# Side-chain swaps in a nanobody against a bacterial dehydratase

The target is a bacterial dehydratase, or possibly one domain of it.

Target sequence: MTSDAMTVARLKSEAKLRARGHRFEDFEAGQSYTHHWGRTVTTADNTLFCVLTLHYNPQYTNAALATAQGHPDTPVNPLLVFNTVFGLSVEDLSEGGGPFLGVDELAYLKPVYPGDTLYASSVVVSARPATNRAGYGIVTWHTRGTNQHGEAVITFKRSNLVRTRNQ

Starting nanobody, numbered sequentially along the chain: QVQLVESGGGLVQAGGSLRLSCAASGFTISIQYMRWYRQAPGKEREWVAAINSDSSRIYYADSVKGRFTISRDNAKNTVYLQMNSLKPEDTAVYYCNVDAWSADTPVKEYWGQGTQVTVSA

The predicted pose of the binder on its target:
């Protein structure tokens, strides 16, 4: 039995408004974010990523080879893990715009396999005005990707130019 | 120096309850995923439960779901595992675990020394 008793009024009263498009002034060193999305990575995702990026290393697409190497399945391409965790952070950190500047201290801590669900959290490392780009600051975040058991699988620092409200 | 210290283990009859505590020192748990594992004699260590920094994500192994509750008190720097409806197969050493990190420090894994839980028939 599907309940159609939930009304528009009930849905509106239960909804939560979330901040979007953080600006430079919203970031302060030590501030943390639990990014609310999660993503289960599948074999199809892994194969498609490898084909699209010309990443022909068979350990990511040949299960017989991966098993012979001691894996329970084809491991997920580490670059797909990175891009997935990065993407999980975008809404909270860089959706407000501004160029991506780079990544430092990227480390893969634990293998990811198809069927694993990835989550992300971030902490602000620094936030400073950009002296050569009016209307922007530079924010650096330390981001950690975790699996469904809360185990860290990847960590990195990334920097963006982030638009200001007032300069 | 980082330490995790478990307490609250003991001997209990089947159907009983125990509450485990994990007190952290040398870091704050406020941004950390905290986890419980257990290891029965002669078996590999198995994951039991995990809780994220703000308790918005809580996960359990299928074998304990509905019977165990993980919680945290960031102000006391402590994580709890409430174990209800205990069964003899829950007998194990229970470990608290963290992949500790901060803005400026790399991720590093820490384990407690464990607390024994024994469930008699």
């Amino acid at each position: 039995m599907t309940s159609d008793a939930m009304t528009v009024a009930r849905l509106k009263s239960e909804a939560k408004l979330r901040a979007r498009g953080h600006r430079f002034e919203d970031f302060e060193a030590g501030q943390s974010y639990t990014h609310h999305w999660g993503r289960t990575v599948t074999t199809a995702d892994n194969t498609l990523f490898c084909v699209l990026t010309l990443h022909y290393n068979p350990q990511y697409t040949n299960a017989a080879l991966a098993t012979a190497q001691g894996h329970p399945d084809t491991p997920v391409n580490p670059l797909l893990v990175f891009n997935t965790v990065f993407g999980l952070s975008v809404e909270d950190l860089s959706e407000g715009g501004g160029p991506f500047l780079g990544v430092d201290e990227l480390a893969y801590l634990k293998p990811v396999y198809p069927g694993d669900t990835l989550y992300a959290s971030s902490v602000v490392v620094s936030a400073r005005p950009a002296t050569n780009r009016a209307g922007y600051g530079i924010v650096t975040w330390h981001t950690r990707g975790t699996n469904q058991h809360g185990e860290a699988v990847i960590t990195f620092k990334r920097s963006n130019l982030v638009r200001t409200r007032n300069q | 120096q980082v330490q995790l210290v478990e307490s609250g283990g003991g001997l209990v009859q089947a159907g009983g309850s125990l509450r485990l505590s994990c007190a952290a020192s040398g870091f704050t748990i406020s941004i950390q995923y905290m986890r419980w594992y257990r290891q029965a004699p002669g078996k590999e260590r198995e994951w039991v439960a995990a809780i994220n920094s703000d308790s918005s994500r809580i996960y359990y192994a299928d074998s304990v779901k509905g019977r165990f509750t993980i919680s945290r008190d960031n102000a006391k720097n402590t994580v709890y595992l409430q174990m209800n409806s205990l069964k003899p197969e829950d007998t194990a050493v229970y470990y608290c675990n963290v992949d500790a990190w901060s803005a400026d420090t790399p991720v590093k894994e820490y384990w407690g020394q464990g607390t024994q839980v024994t469930v008699s028939a």

Every structure and outcome here is a model's prediction, and none comes from an experiment.

## 1. Ile31 to Val

Swapping the nanobody's Ile31 for Val is predicted to be harmful relative to the starting design, which is the current lead. This CDR1 residue only grazes the target's Ser32, Val123 and Arg144, yet with one carbon fewer the mutant cannot be placed reliably on the target. Such light contacts do not explain the loss.

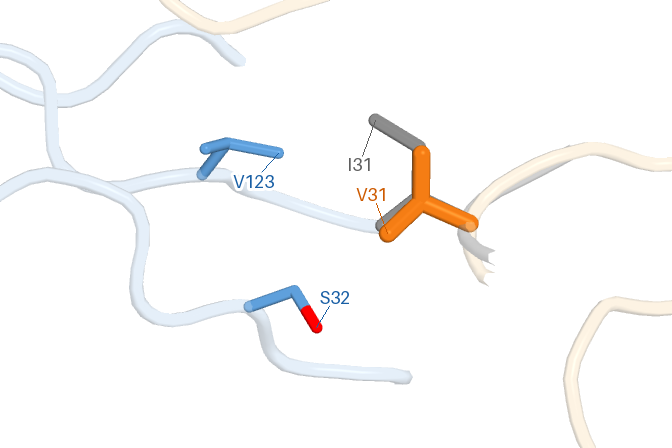
Ile31 to Val beside the target's Ser32 and Val123, with the old side chain gray, the new one orange and target residues blue. Only one of the repeated predictions is pictured each time, with dashes for its possible hydrogen bonds; the text counts only contacts that most of the models share.

## 2. Asp54 to Asn

Asp54 to Asn, in CDR2, is predicted to be harmless but brings no gain, so Asp stays. Both side chains just brush the target's Thr34, which suggests that the negative charge matters little here.

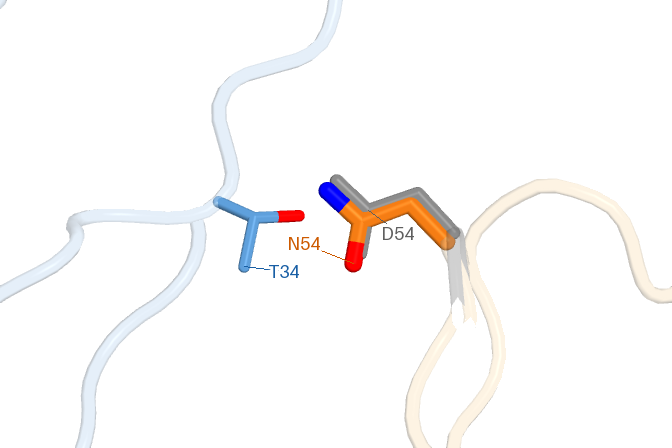
Asp54 to Asn near the target's Thr34.

## 3. Gln32 to Arg and Arg57 to Gly

The predicted effect of pairing Gln32 to Arg with Arg57 to Gly is strongly negative. In the current lead, CDR2's Arg57 hydrogen-bonds to the backbone of the target's His35, His36 and Trp37, and rests against its His36 and Tyr119. Glycine has no side chain to do this. In CDR1, Gln32 skims the target's Arg144, which might repel an incoming arginine. Either swap could account for the mutant's uncertain placement.

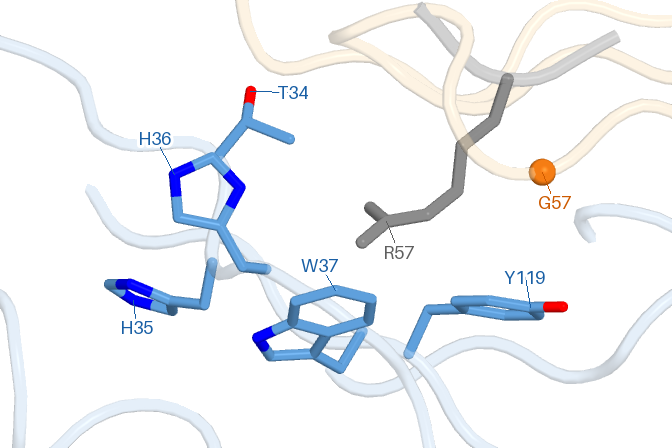
Arg57 to Gly with the target's Thr34, His35, His36, Trp37 and Tyr119.

## 4. Tyr33 to Ser and Trp101 to Glu

Together, Tyr33 to Ser and Trp101 to Glu are predicted to be very harmful, and no dependable complex emerges. CDR1's Tyr33 lies against the target's Thr146 and Gly150, while CDR3's Trp101 spreads across two target strands, covering Ser121 to Val123 and His142 to Arg144. Replacing that broad ring with a smaller, charged group is probably costly, though Ser33 may share the blame.

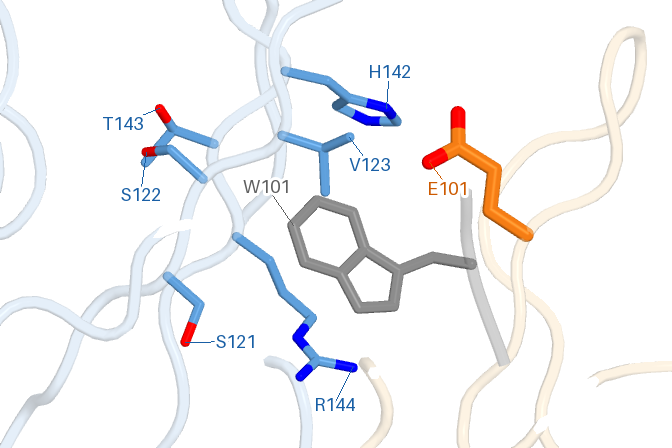
Trp101 to Glu, overlaid on the earlier pose, with the target's Ser121 to Val123 and His142 to Arg144.

## 5. Asp99 to Gln

With Asp99 to Gln in CDR3, the predicted effect is neutral, and the current lead stands. Gln keeps the hydrogen bonds to the target's Arg144 and Ala152 backbone but stops packing on Ala152. Elsewhere, the nanobody's Arg35 loses its packing on the target's Gly150 and Glu151, and its Tyr37 loses a hydrogen bond to Glu151. Meanwhile its Asp54 and Tyr59 settle against the target's Thr34 and Gln148, respectively. These changes appear to cancel.

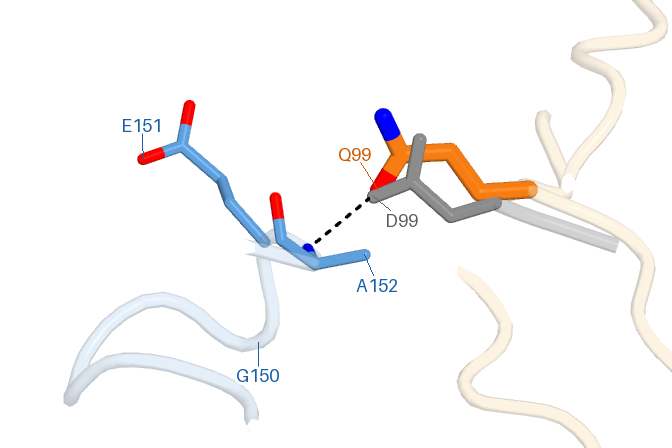
Asp99 to Gln beside the target's Gly150, Glu151 and Ala152.

## 6. Ser53 to Leu

Ser53 to Leu has a negative predicted effect. This CDR2 serine hydrogen-bonds to the target's Thr34. Leucine adds bulk and lacks a hydroxyl, which may be why the mutant finds no convincing position.

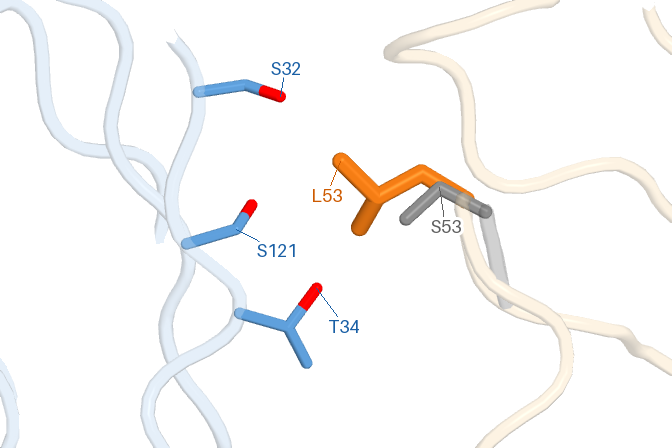
Ser53 to Leu near the target's Ser32, Thr34 and Ser121.

## 7. Arg57 to Lys and Val107 to Leu

The mutant combining Arg57 to Lys and Val107 to Leu has a strongly negative predicted effect, with no trustworthy pose. Lysine keeps the charge but lacks arginine's flat, branched tip, which suits hydrogen bonding along the target's backbone. In CDR3, Val107 nestles against the target's Leu109, Arg144 and Thr155, where leucine may be too long. The two contributions cannot be separated.

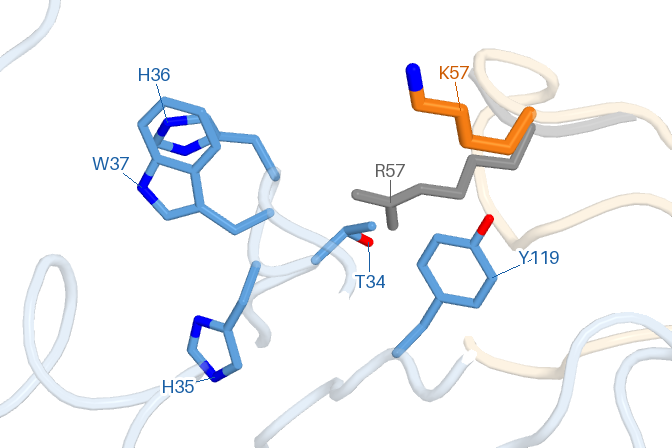
Arg57 to Lys, overlaid on the earlier pose, with the target's Thr34 to Trp37 and Tyr119.

## 8. Arg35 to Gly

Replacing CDR1's Arg35 with Gly is predicted to be harmful. Arginine hydrogen-bonds to the backbone of the target's Gly150 and lies against Gly150 and the acidic Glu151. Losing this long, positive side chain probably weakens the hold on that loop, and the modelled pose becomes uncertain.

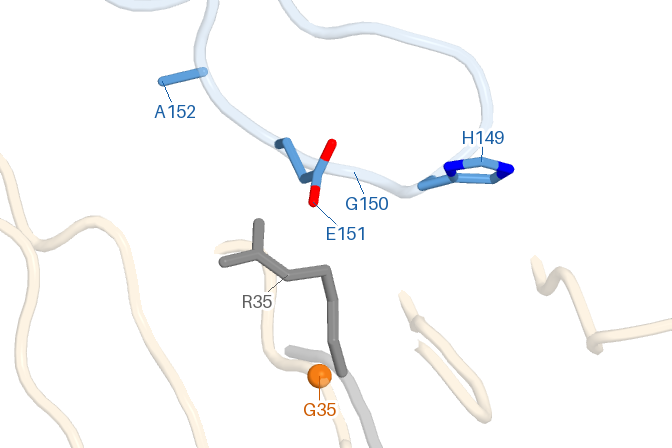
Arg35 to Gly beside the target's His149 to Ala152.

## 9. Ala50 to Gly and Ala103 to Pro

For Ala50 to Gly with Ala103 to Pro, the predicted effect is negative. CDR2's Ala50 lightly touches the target's His149 and Gly150. CDR3's Ala103 sits on the target's Val123 and Val125, and its backbone hydrogen-bonds to His142. Proline restricts the backbone and has no amide hydrogen, so it could disturb that arrangement, but Gly50 may also contribute to the unreliable placement.

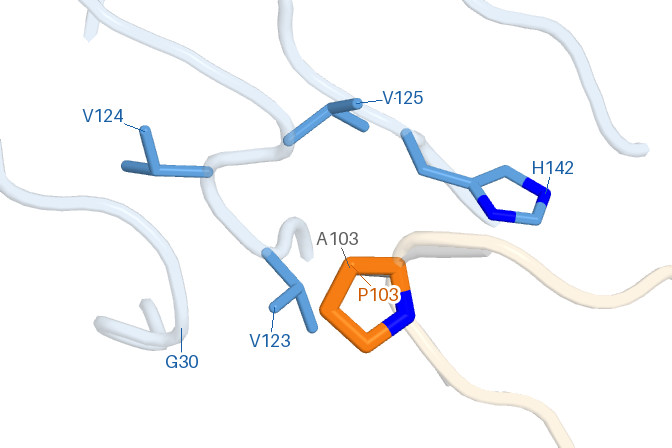
Ala103 to Pro near the target's Val123, Val124, Val125 and His142.

## 10. Ser53 to Val and Ser102 to Thr

Ser53 to Val plus Ser102 to Thr is predicted to be harmful, leaving the pose in doubt. Like leucine, valine cannot replace the hydroxyl that presumably links Ser53 to the target's Thr34. CDR3's Ser102 bonds to the target's His142 through its backbone, which a branched threonine might constrain. Neither swap is tested alone here.

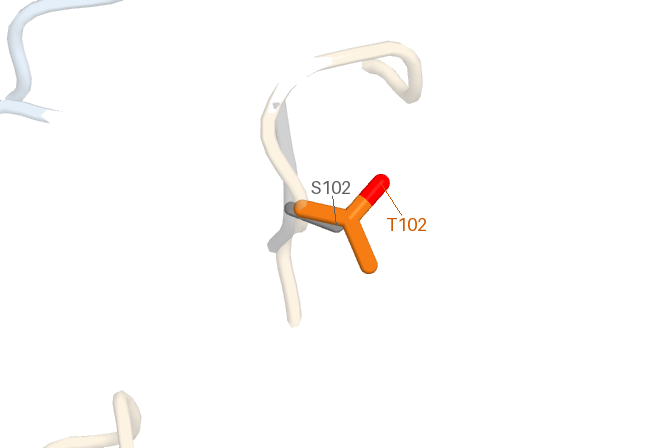
Ser102 to Thr, with no target residue close enough to draw.

## 11. Ile31 to Pro and Gln32 to Tyr

Making Ile31 to Pro and Gln32 to Tyr together is predicted to be very harmful. Both original residues merely graze the target, so their contacts say little about why a clear pose disappears. A rigid proline next to a bulky ring may reshape CDR1.

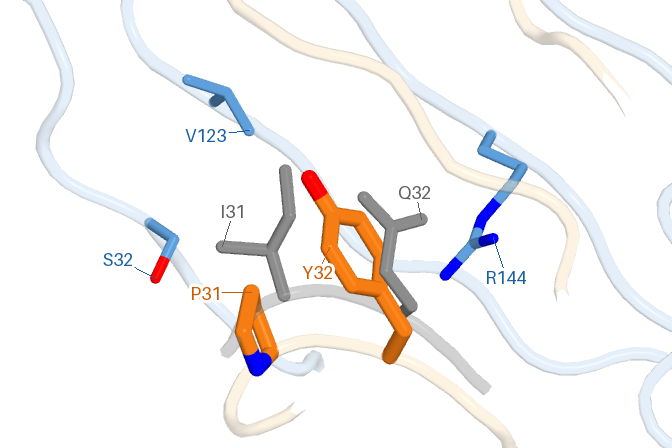
Ile31 to Pro and Gln32 to Tyr near the target's Ser32, Val123 and Arg144.

## 12. Ile31 to Gln and Arg35 to Leu

The predicted effect is strongly negative when Ile31 to Gln accompanies Arg35 to Leu. Leucine offers neither a side-chain hydrogen bond to the target's Gly150 nor a positive charge near Glu151. Both positions have already suffered from single swaps, so both may contribute to the lack of a reliable complex.

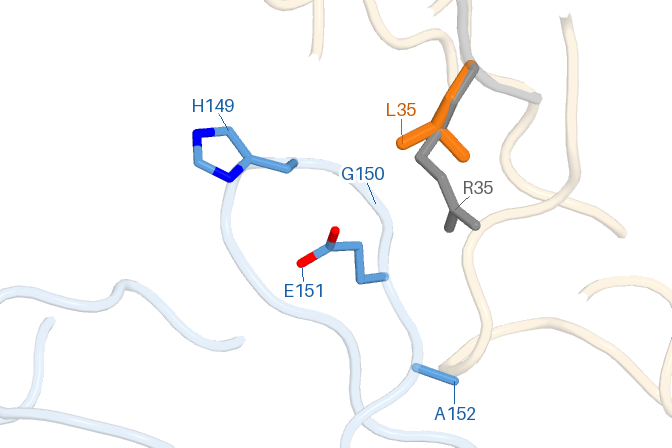
Arg35 to Leu, overlaid on the earlier pose, with the target's His149 to Ala152.

## 13. Arg57 to Ala

On its own, Arg57 to Ala is predicted to be harmful, and its placement is uncertain. Alanine is too short to reproduce arginine's contacts with the target's His35 to Trp37 backbone and Tyr119. This mutant isolates position 57, supporting the inference that losing arginine also hurts the earlier paired swaps.

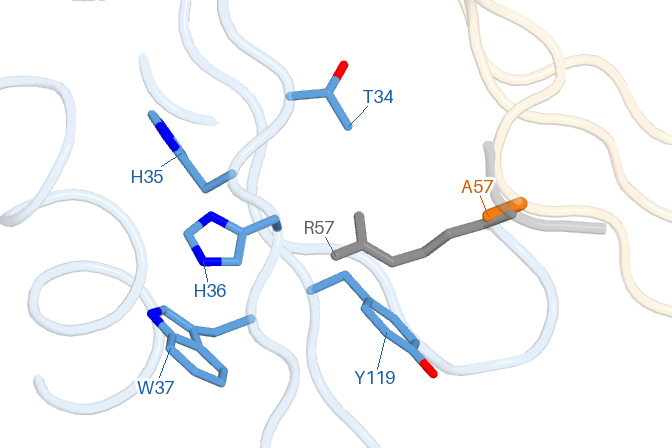
Arg57 to Ala with the target's Thr34 to Trp37 and Tyr119.

## 14. Ser102 to Gly

Ser102 to Gly is predicted to be helpful, and this mutant becomes the current lead. The backbone hydrogen bond to the target's His142 survives, while the one from the nanobody's Asp99 backbone to the target's Arg144 disappears. The contacts do not explain the gain, though glycine's flexibility may let CDR3 bend more comfortably.

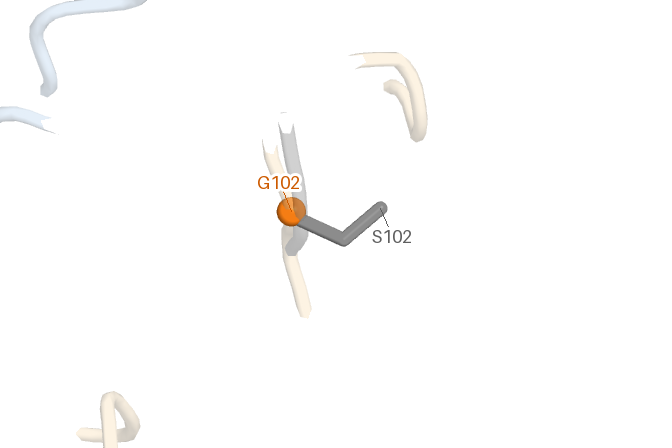
Ser102 to Gly, with no target residue near enough to show.

## 15. Ala50 to Asp

Added to the Gly102 lead, Ala50 to Asp has a strongly negative predicted effect. Alanine just reaches the target's His149 and Gly150. A larger, charged group there may crowd the loop or lose contact with water, which would account for the absence of a credible pose.

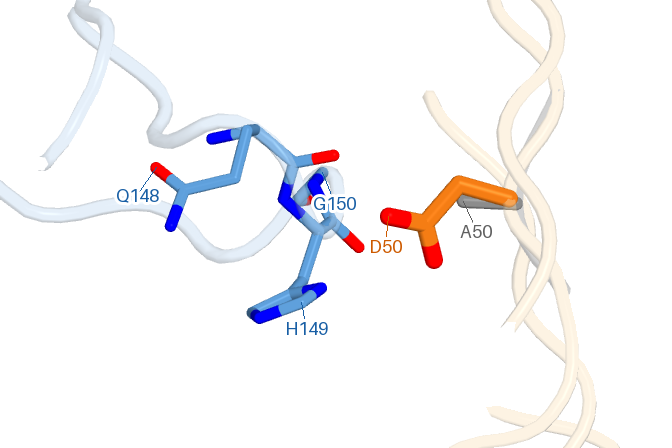
Ala50 to Asp, overlaid on the earlier pose, with the target's Gln148, His149 and Gly150.

## 16. Tyr33 to Leu and Ala100 to Val

The predicted effect of Tyr33 to Leu with Ala100 to Val is positive, and both swaps join Gly102 in the current lead. Leucine keeps tyrosine's packing on the target's Gly150 but gives up Thr146, so an aromatic ring appears dispensable. Position 100 in CDR3 has no lasting target contact before or after, though valine might steady the loop. Neither swap can take the credit alone.

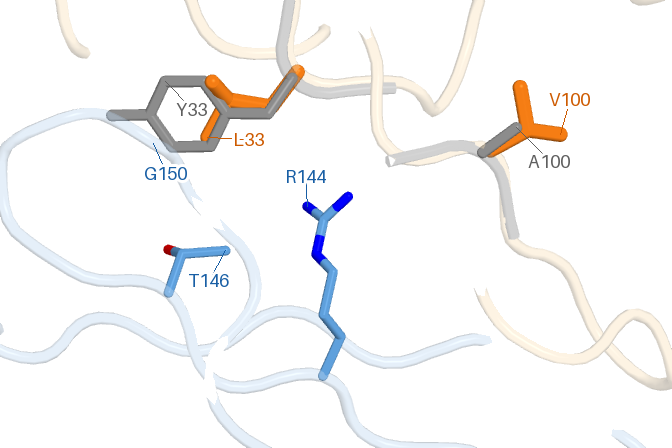
Tyr33 to Leu and Ala100 to Val near the target's Arg144, Thr146 and Gly150.

## 17. Tyr59 to Asp

Tyr59 to Asp, in CDR2, is predicted to be helpful and is carried forward. The tyrosine rests on the target's Tyr119, whereas aspartate only brushes Gln148. The nanobody's Arg57 also loses its hydrogen bond to the target's His36 backbone. These reduced contacts leave the improvement unexplained.

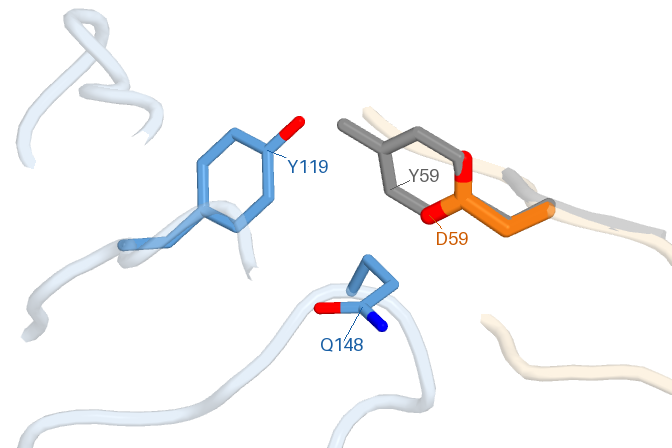
Tyr59 to Asp near the target's Tyr119 and Gln148.

## The resulting design

The best design carries Leu33, Asp59, Val100 and Gly102. It is predicted to be far better than the start, with a confidently modelled interface.

Final sequence: QVQLVESGGGLVQAGGSLRLSCAASGFTISIQLMRWYRQAPGKEREWVAAINSDSSRIDYADSVKGRFTISRDNAKNTVYLQMNSLKPEDTAVYYCNVDVWGADTPVKEYWGQGTQVTVSA

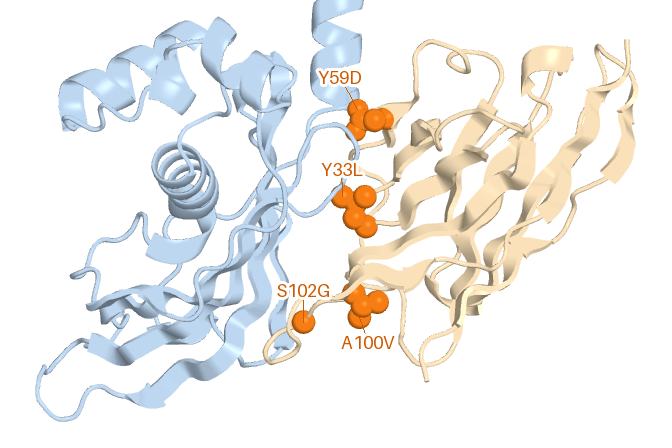
The final complex, with the target pale blue, the nanobody pale orange and the changed side chains as orange spheres.

## What this target wants from a binder

The predictions favor a CDR3 lying across the target's strands. A broad aromatic Trp101 covers the target's Ser121 to Val123 and His142 to Arg144, while the backbones of Gly102 and a small Ala103 bond to its His142. A compact, nonpolar Val107 meets the target's Leu109 and Thr155, and in the final model an acidic Asp104 forms a salt bridge with its Lys157.

The target's His149 to Ala152 loop is held by the nanobody's long, positive Arg35, aromatic Tyr37 and Trp47, nonpolar Leu33, and Asp99, where Gln also serves. In CDR2, the predictions favor a small hydroxyl-bearing Ser53 for the target's Thr34, Asp over Tyr at 59, and Arg57, although its final contact is packing on the target's Tyr119.

They disfavor shortening Arg35 or Arg57, putting a nonpolar side chain at 53 or Asp at 50, and replacing Ile31 despite its light contacts. Glu101, Pro103 and Leu107 are also suspect, though each appears only alongside another swap.